The target is a DUF6314 domain-containing protein from Alteromonadaceae.

Target sequence: MNSNNSTGRDLETAATSGNGSPSCLEDFVGAWQLNRQILQSSGEAFLFKGQANFTWSDSHLLYHESGLVTAPDGRALQAERTYLWRQQASGKIDVLFDDNRYFHTFSTAEPRAEHLCGDDHYVVNYVIDHWPRWESTWQVTGPRKDYKMISLYQRA

Starting binder: GKIKLTLPDDDEIIAIIIEEIDGDIIRLTIIGKDDDGNEFKIKASIKGSKITPDDATNKKVPNVKEILEKVKLLLDENLPLWFPVR

Co-folded model of the target and the binder:
Amino acid sequence: MNSNNSTGRDLETAATSGNGSPSCLEDFVGAWQLNRQILQSSGEAFLFKGQANFTWSDSHLLYHESGLVTAPDGRALQAERTYLWRQQASGKIDVLFDDNRYFHTFSTAEPRAEHLCGDDHYVVNYVIDHWPRWESTWQVTGPRKDYKMISLYQRA
Amino acid sequence: GKIKLTLPDDDEIIAIIIEEIDGDIIRLTIIGKDDDGNEFKIKASIKGSKITPDDATNKKVPNVKEILEKVKLLLDENLPLWFPVR
């Protein structure tokens, strides 16, 4: 049975970037190192360093992220958040809030989406063409919001 | 989904949970620790510049006003972390 005996082989690089893209929801499964920058229009930035995990729950992936947020003045907060990801029959990926309410949909062919919440407009772009490194960028505008959130993922 | 903020360096506030954002109203739960080390829970709402405790709070919590003002300040400083929860 054990054909996975690769004696003497260690991980040679910690960060690997490629030219591929994910083809399906399963490609996201597992643990990810997550580094995030939230850029205010004022020029101030919040930094986040942590991890994200996609795990199967029935027919969808449970996405859980957690980590440390550093505010511009150096104060730190621990933050966490959960979403649900599921794949449509068409191949498109739905992202839902953890109570199953709709958030947005994207595809690997058109990796962008929008979401309206009251007067706030959320636009996301996914950059997934250097798999397994990938990122998301949210642009958020509204009466009291004007920021950009850049999230960088790499295998943990 | 909920947003949970944990304050590891705070003596009193353990966590702030953003339960719901419904238009211009933010509903939250504050989990804290009193001087005796007992946990307490405050349910509150933010509308505009005002934060108020919800009537459904069953336990008398010392210094509720001071706790709410502290939480409001913390949330104002960290507002960009509030993605939609509904």

All structures and binding effects here are computed, not measured, and may be mistaken.

## Trial 1: The last residue

What does the swap R86Q do at the binder's C-terminus?

Result: Predicted binding is essentially unchanged. Arg86 lies against the target's Arg101, positive beside positive. Neutral Gln86 removes that pairing and meets the target's Cys117, but the pose shifts and the binder's Leu81 and Phe83 lose some hydrophobic contacts, perhaps cancelling any benefit. The starting design remains the parent, the best design so far.

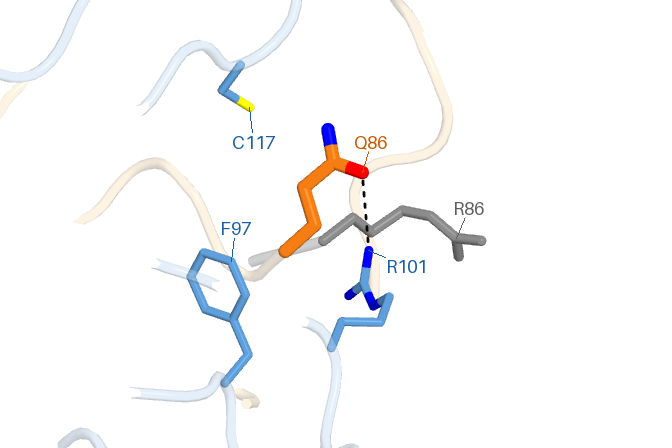
R86Q near the target's Phe97, Arg101 and Cys117, with the old side chain gray, the new one orange and target residues blue. In every panel, a dashed line is a polar contact in that particular model; the text follows the consensus of the predictions, so the two can differ.

## Trial 2: Positions 78 and 86

What if that swap is paired with one in the binder's helix, as N78F/R86Q?

Result: The modelled interface improves. Asn78 reaches only the target's Leu77, whereas Phe78 also covers Phe46, Val69 and Ala71. Gln86 just grazes the target's Arg101. Since R86Q alone makes no difference, the likely cause is the aromatic ring covering a hydrophobic patch. Both swaps enter the parent.

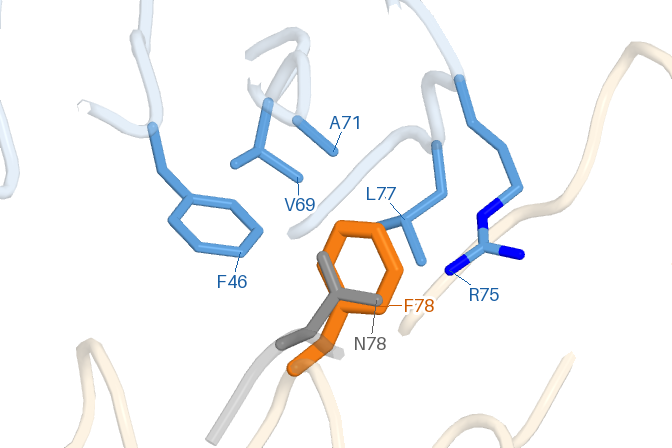
N78F beside the target's Phe46, Val69, Ala71, Arg75 and Leu77.

## Trial 3: The first strand

How does K4Q/L5A fare in the binder's first strand?

Result: It is predicted to impair binding. In the parent, Lys4 pairs backbone to backbone with the target's Glu80, and Leu5 rests on the target's Ala79. The variant cannot be placed reliably. Shortening leucine may remove support for the strand pairing, though either swap could be responsible.

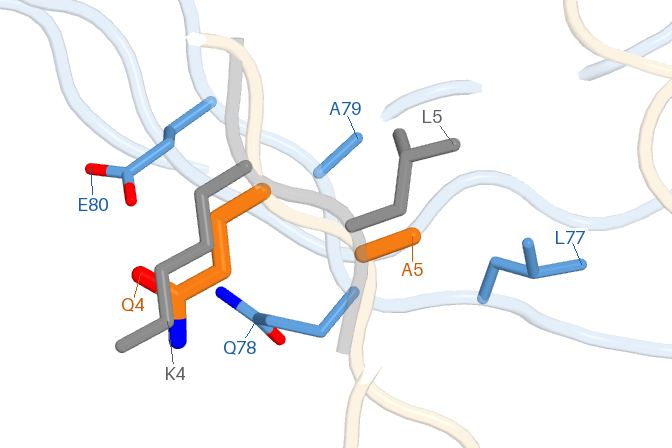
K4Q/L5A along the target's Leu77, Gln78, Ala79 and Glu80.

## Trial 4: A hydroxyl at 78

What follows from adding a hydroxyl to the binder's ring with F78Y?

Result: The prediction is about level. Tyr78 covers the same target residues as Phe78, and the binder's Leu5 picks up the target's Leu77. The hydroxyl finds no evident partner, and the parent keeps phenylalanine.

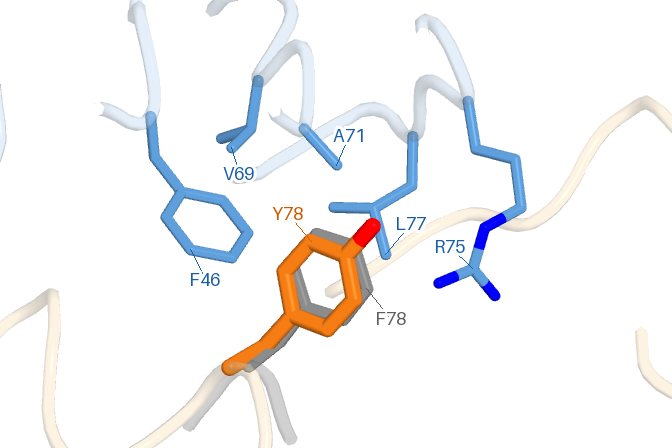
F78Y among the target's Phe46, Val69, Ala71, Arg75 and Leu77.

## Trial 5: Position 4

What happens when K4S shortens a side chain on the binder's strand?

Result: Predicted affinity holds steady. Ser4 still touches the target's Glu80, although the backbone hydrogen bond drops out. Lysine's length and charge seem dispensable, which casts suspicion on L5A in trial 3. The swap is not kept.

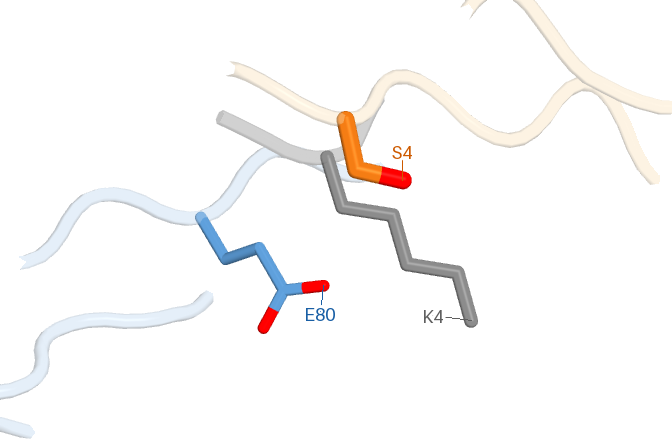
K4S next to the target's Glu80.

## Trial 6: Position 5

What does an acidic residue do on the same strand, in L5D?

Result: The predicted loss is large. Leu5's contact with the target's Ala79 gives way to a complex with no dependable arrangement. Aspartate is costly to bury and favors strands poorly, either of which could explain this.

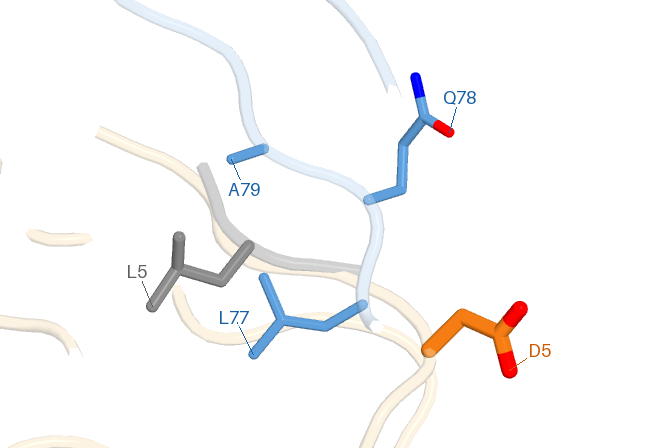
L5D, with the variant laid onto the parent's pose, by the target's Leu77, Gln78 and Ala79.

## Trial 7: Positions 3 and 5

How does the binder's strand respond to I3R/L5H?

Result: The modelled interface deteriorates sharply. Ile3 normally lies against the target's Arg81 and Leu5 against Ala79, but this variant has no convincing placement. Arg3 could repel Arg81, and histidine is more polar than leucine. The effects cannot be separated, though every variant that replaces Leu5 has fallen behind.

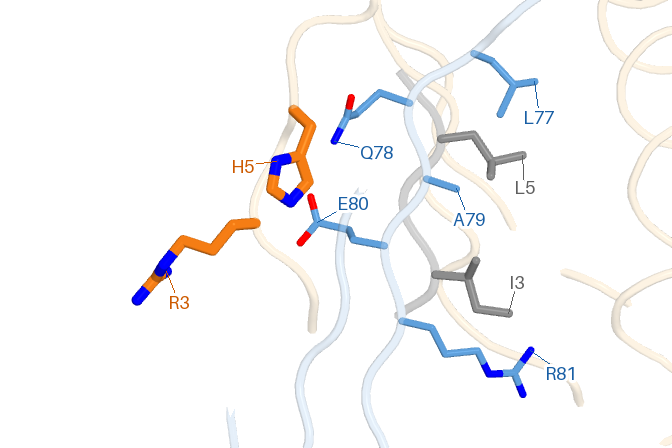
I3R/L5H, laid onto the parent's pose, along the target's Leu77 through Arg81.

## Trial 8: Position 80

What comes of P80E in the binder's helix?

Result: There is no clear predicted change. Pro80 only brushes the target's Lys145 and Tyr147, and the new glutamate only brushes Tyr147. No salt bridge to Lys145 appears, so the nearby opposite charge seems to offer little. Proline stays.

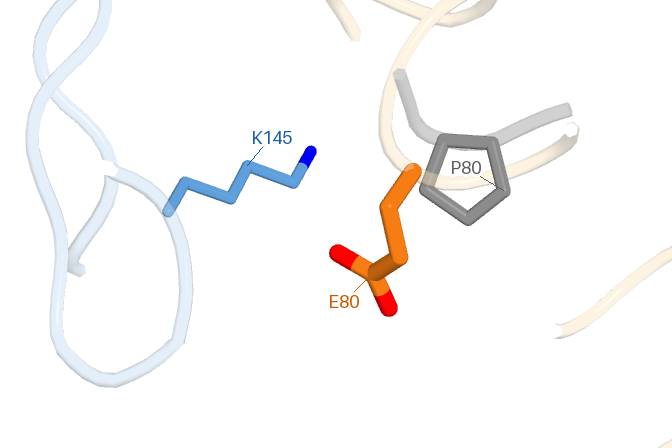
P80E near the target's Lys145.

## Trial 9: Position 64

What about V64L, earlier in the binder's helix?

Result: Predicted affinity increases. Neither valine nor leucine makes lasting contact with the target here. Elsewhere, the binder's Leu5 gains the target's Leu77, while the binder's Val85 loses Cys117. These contacts do not explain the gain; leucine may stabilize the helix or fill the binder's core better. V64L joins the parent.

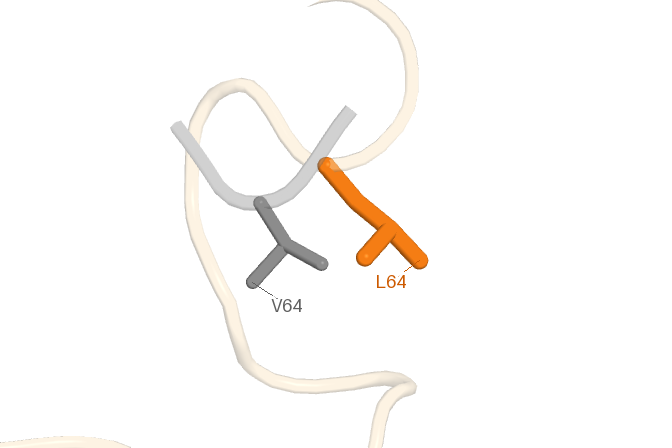
V64L, with no target residue close enough to be drawn.

## Trial 10: Positions 74 and 77

What do two valines in the binder's helix, L74V/E77V, bring?

Result: The variant and parent roughly tie in the prediction. Val74 scarcely reaches the target's Leu77, which Leu74 contacts well. Val77 touches the target's Arg75 but gives up Glu77's salt bridge to it and its contact with Phe46. New contacts from the binder's Leu7 and Phe78 may compensate. Neither swap is kept.

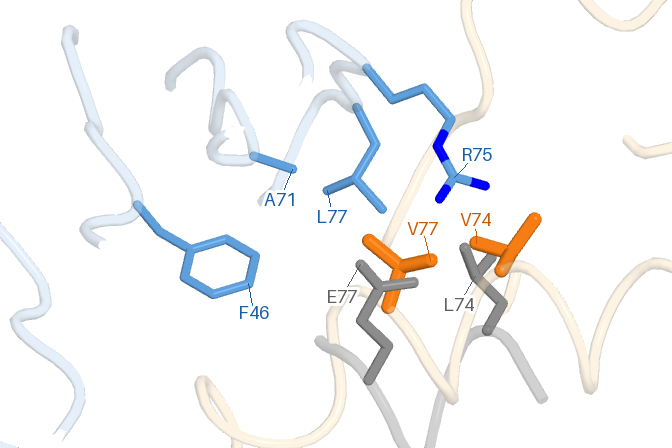
L74V/E77V facing the target's Phe46, Ala71, Arg75 and Leu77.

## Trial 11: Tyrosine revisited

How does F78Y fare now that the parent carries Leu64?

Result: It comes out behind in the prediction. Both rings still meet the target's Phe46, Val69, Ala71 and Leu77, so the contacts offer no explanation. Taken with trial 4, tyrosine is at best equal to phenylalanine.

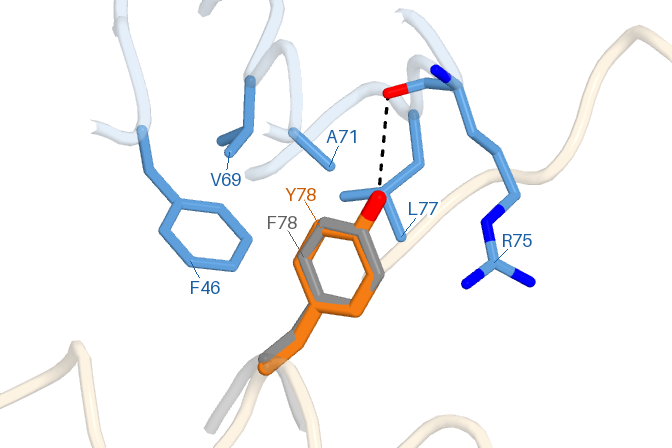
F78Y in the Leu64 parent, by the target's Phe46, Val69, Ala71, Arg75 and Leu77.

## Trial 12: A larger ring

What does F78W do at the same binder position?

Result: Predicted binding stays about the same. Trp78 retains phenylalanine's contacts and extends to the target's Arg75. The patch apparently has room for a larger ring without rewarding it, and Phe78 remains.

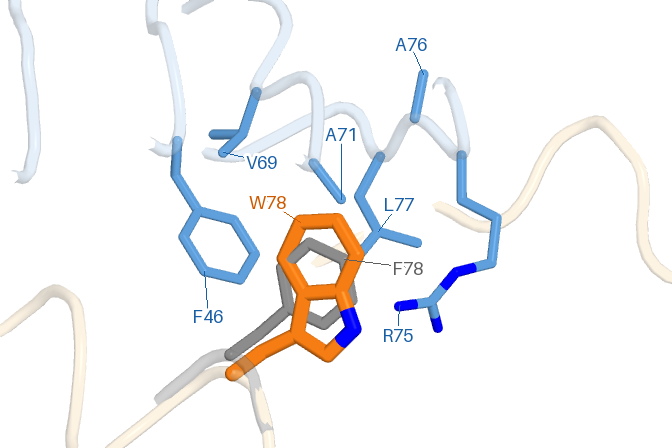
F78W among the target's Phe46, Val69, Ala71, Arg75, Ala76 and Leu77.

## Trial 13: Position 6

What is the effect of T6Q on the binder's strand?

Result: Predicted affinity decreases. Gln6 keeps the backbone hydrogen bond to the target's Gln78 but loses Thr6's close fit against that residue, and the binder's Leu5 loses the target's Leu77. Threonine's branched side chain favors strands and may hold this stretch in place.

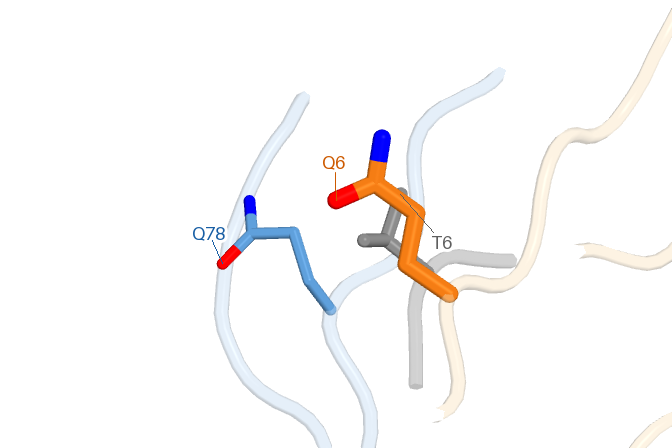
T6Q opposite the target's Gln78.

## Trial 14: Positions 4 and 78

How does K4T/F78I play out across the binder's strand and helix?

Result: It brings a predicted loss. Thr4 keeps only the backbone bond to the target's Glu80. Ile78 holds the target's Leu77 but no longer reaches Phe46, Val69 or Ala71. Because position 4 tolerates serine, losing the ring is the likelier cause, though neither swap is tested alone.

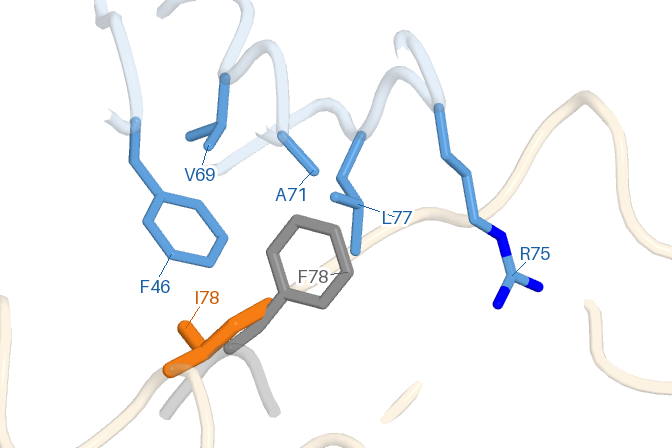
F78I beside the target's Phe46, Val69, Ala71, Arg75 and Leu77.

## Trial 15: Position 84

What happens with P84G in the binder's tail?

Result: The predicted gain is large. Pro84 leans on the target's Phe103 and Tyr122, whereas Gly84 makes a backbone hydrogen bond to Tyr122. The backbones of the binder's Trp82 and Val85 now bond to the target's Lys145, which Pro80 also contacts. Glycine probably frees the tail to reach these partners, and it supplies the backbone NH that proline lacks. P84G is carried forward.

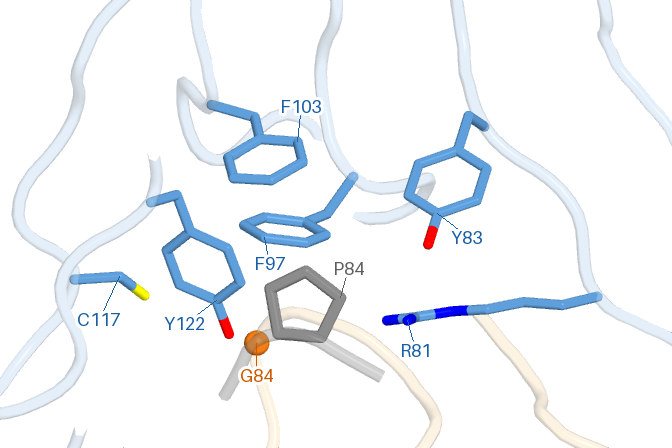
P84G amid the target's Arg81, Tyr83, Phe97, Phe103, Cys117 and Tyr122.

## Trial 16: Position 82

What does W82Q do in the same tail?

Result: The variant falls far behind in the prediction. Trp82 spans the target's Val69, Ala79 and Arg81 while its backbone bonds to Lys145; Gln82 has no persistent contact. The binder's Gln86 gains a backbone bond to the target's Arg101, but other contacts disappear. The broad indole ring appears to anchor the tail.

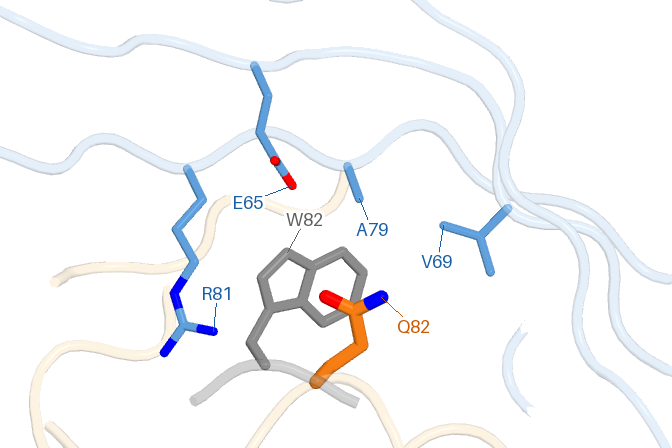
W82Q by the target's Glu65, Val69, Ala79 and Arg81.

## Trial 17: Positions 81 and 83

What follows from changing both neighbors of the binder's Trp82, with L81H/F83A?

Result: The pair is predicted to impair binding severely. His81 keeps the target's Phe46 and hydrogen-bonds to Gln40, but loses Leu81's contact with Ile38. Ala83 abandons Phe83's backbone bond to the target's Arg81 and its fit against Phe103, Tyr122, Trp138 and Met149. Emptying that largely aromatic pocket is a plausible cause, though the swaps are not separated.

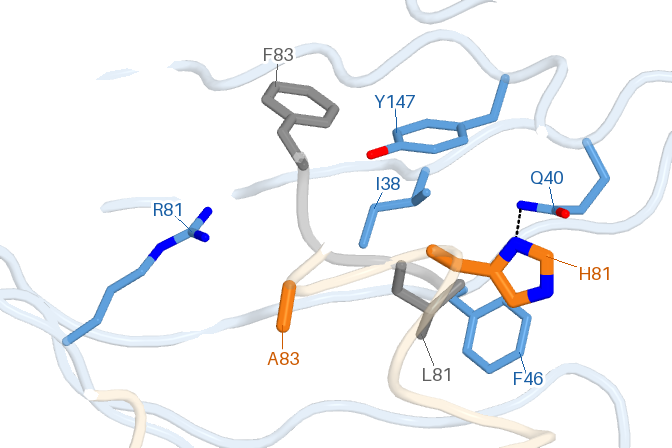
L81H/F83A, with the old binder laid onto the new pose, near the target's Ile38, Gln40, Phe46, Arg81 and Tyr147.

## What this target wants

The best design comes from trial 15. It carries V64L/N78F/P84G/R86Q and is predicted to bind far better than the start, with a confidently modelled interface.

Final binder: GKIKLTLPDDDEIIAIIIEEIDGDIIRLTIIGKDDDGNEFKIKASIKGSKITPDDATNKKVPNLKEILEKVKLLLDEFLPLWFGVQ

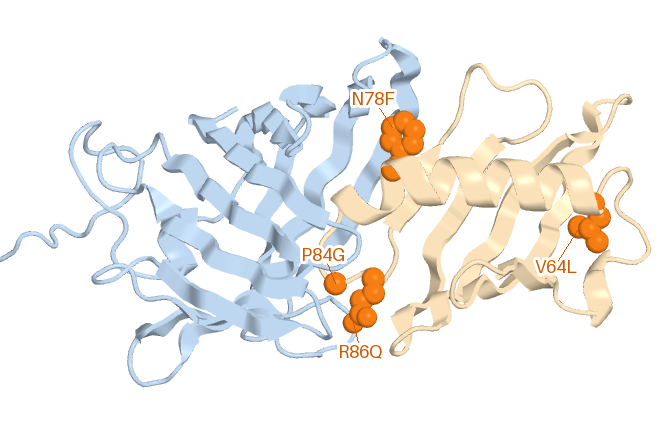
The final complex, with the target pale blue, the binder pale orange and side chains that differ from the start as orange spheres.

The predictions favor a binder strand paired with the target's Gln78 to Glu80, with hydrophobic Leu5 against Leu77 and Ala79, and threonine at binder position 6. They also favor large nonpolar side chains from the helix and tail: Phe78 over the target's Phe46, Val69, Ala71 and Leu77, and Trp82 across Val69, Ala79 and Arg81. Less well isolated, but worth keeping, are the binder's Ile3, Leu81 and Phe83, the last in the pocket around the target's Phe103 and Trp138.

Glycine at binder position 84 is preferred, apparently letting the tail's backbone bond to the target's Tyr122 and Lys145, as is leucine at 64, away from the interface. Binder positions 4, 80 and 86 show some tolerance. The predictions argue against small or polar replacements for the hydrophobic anchors, above all aspartate at 5 and glutamine at 82, and against proline at 84.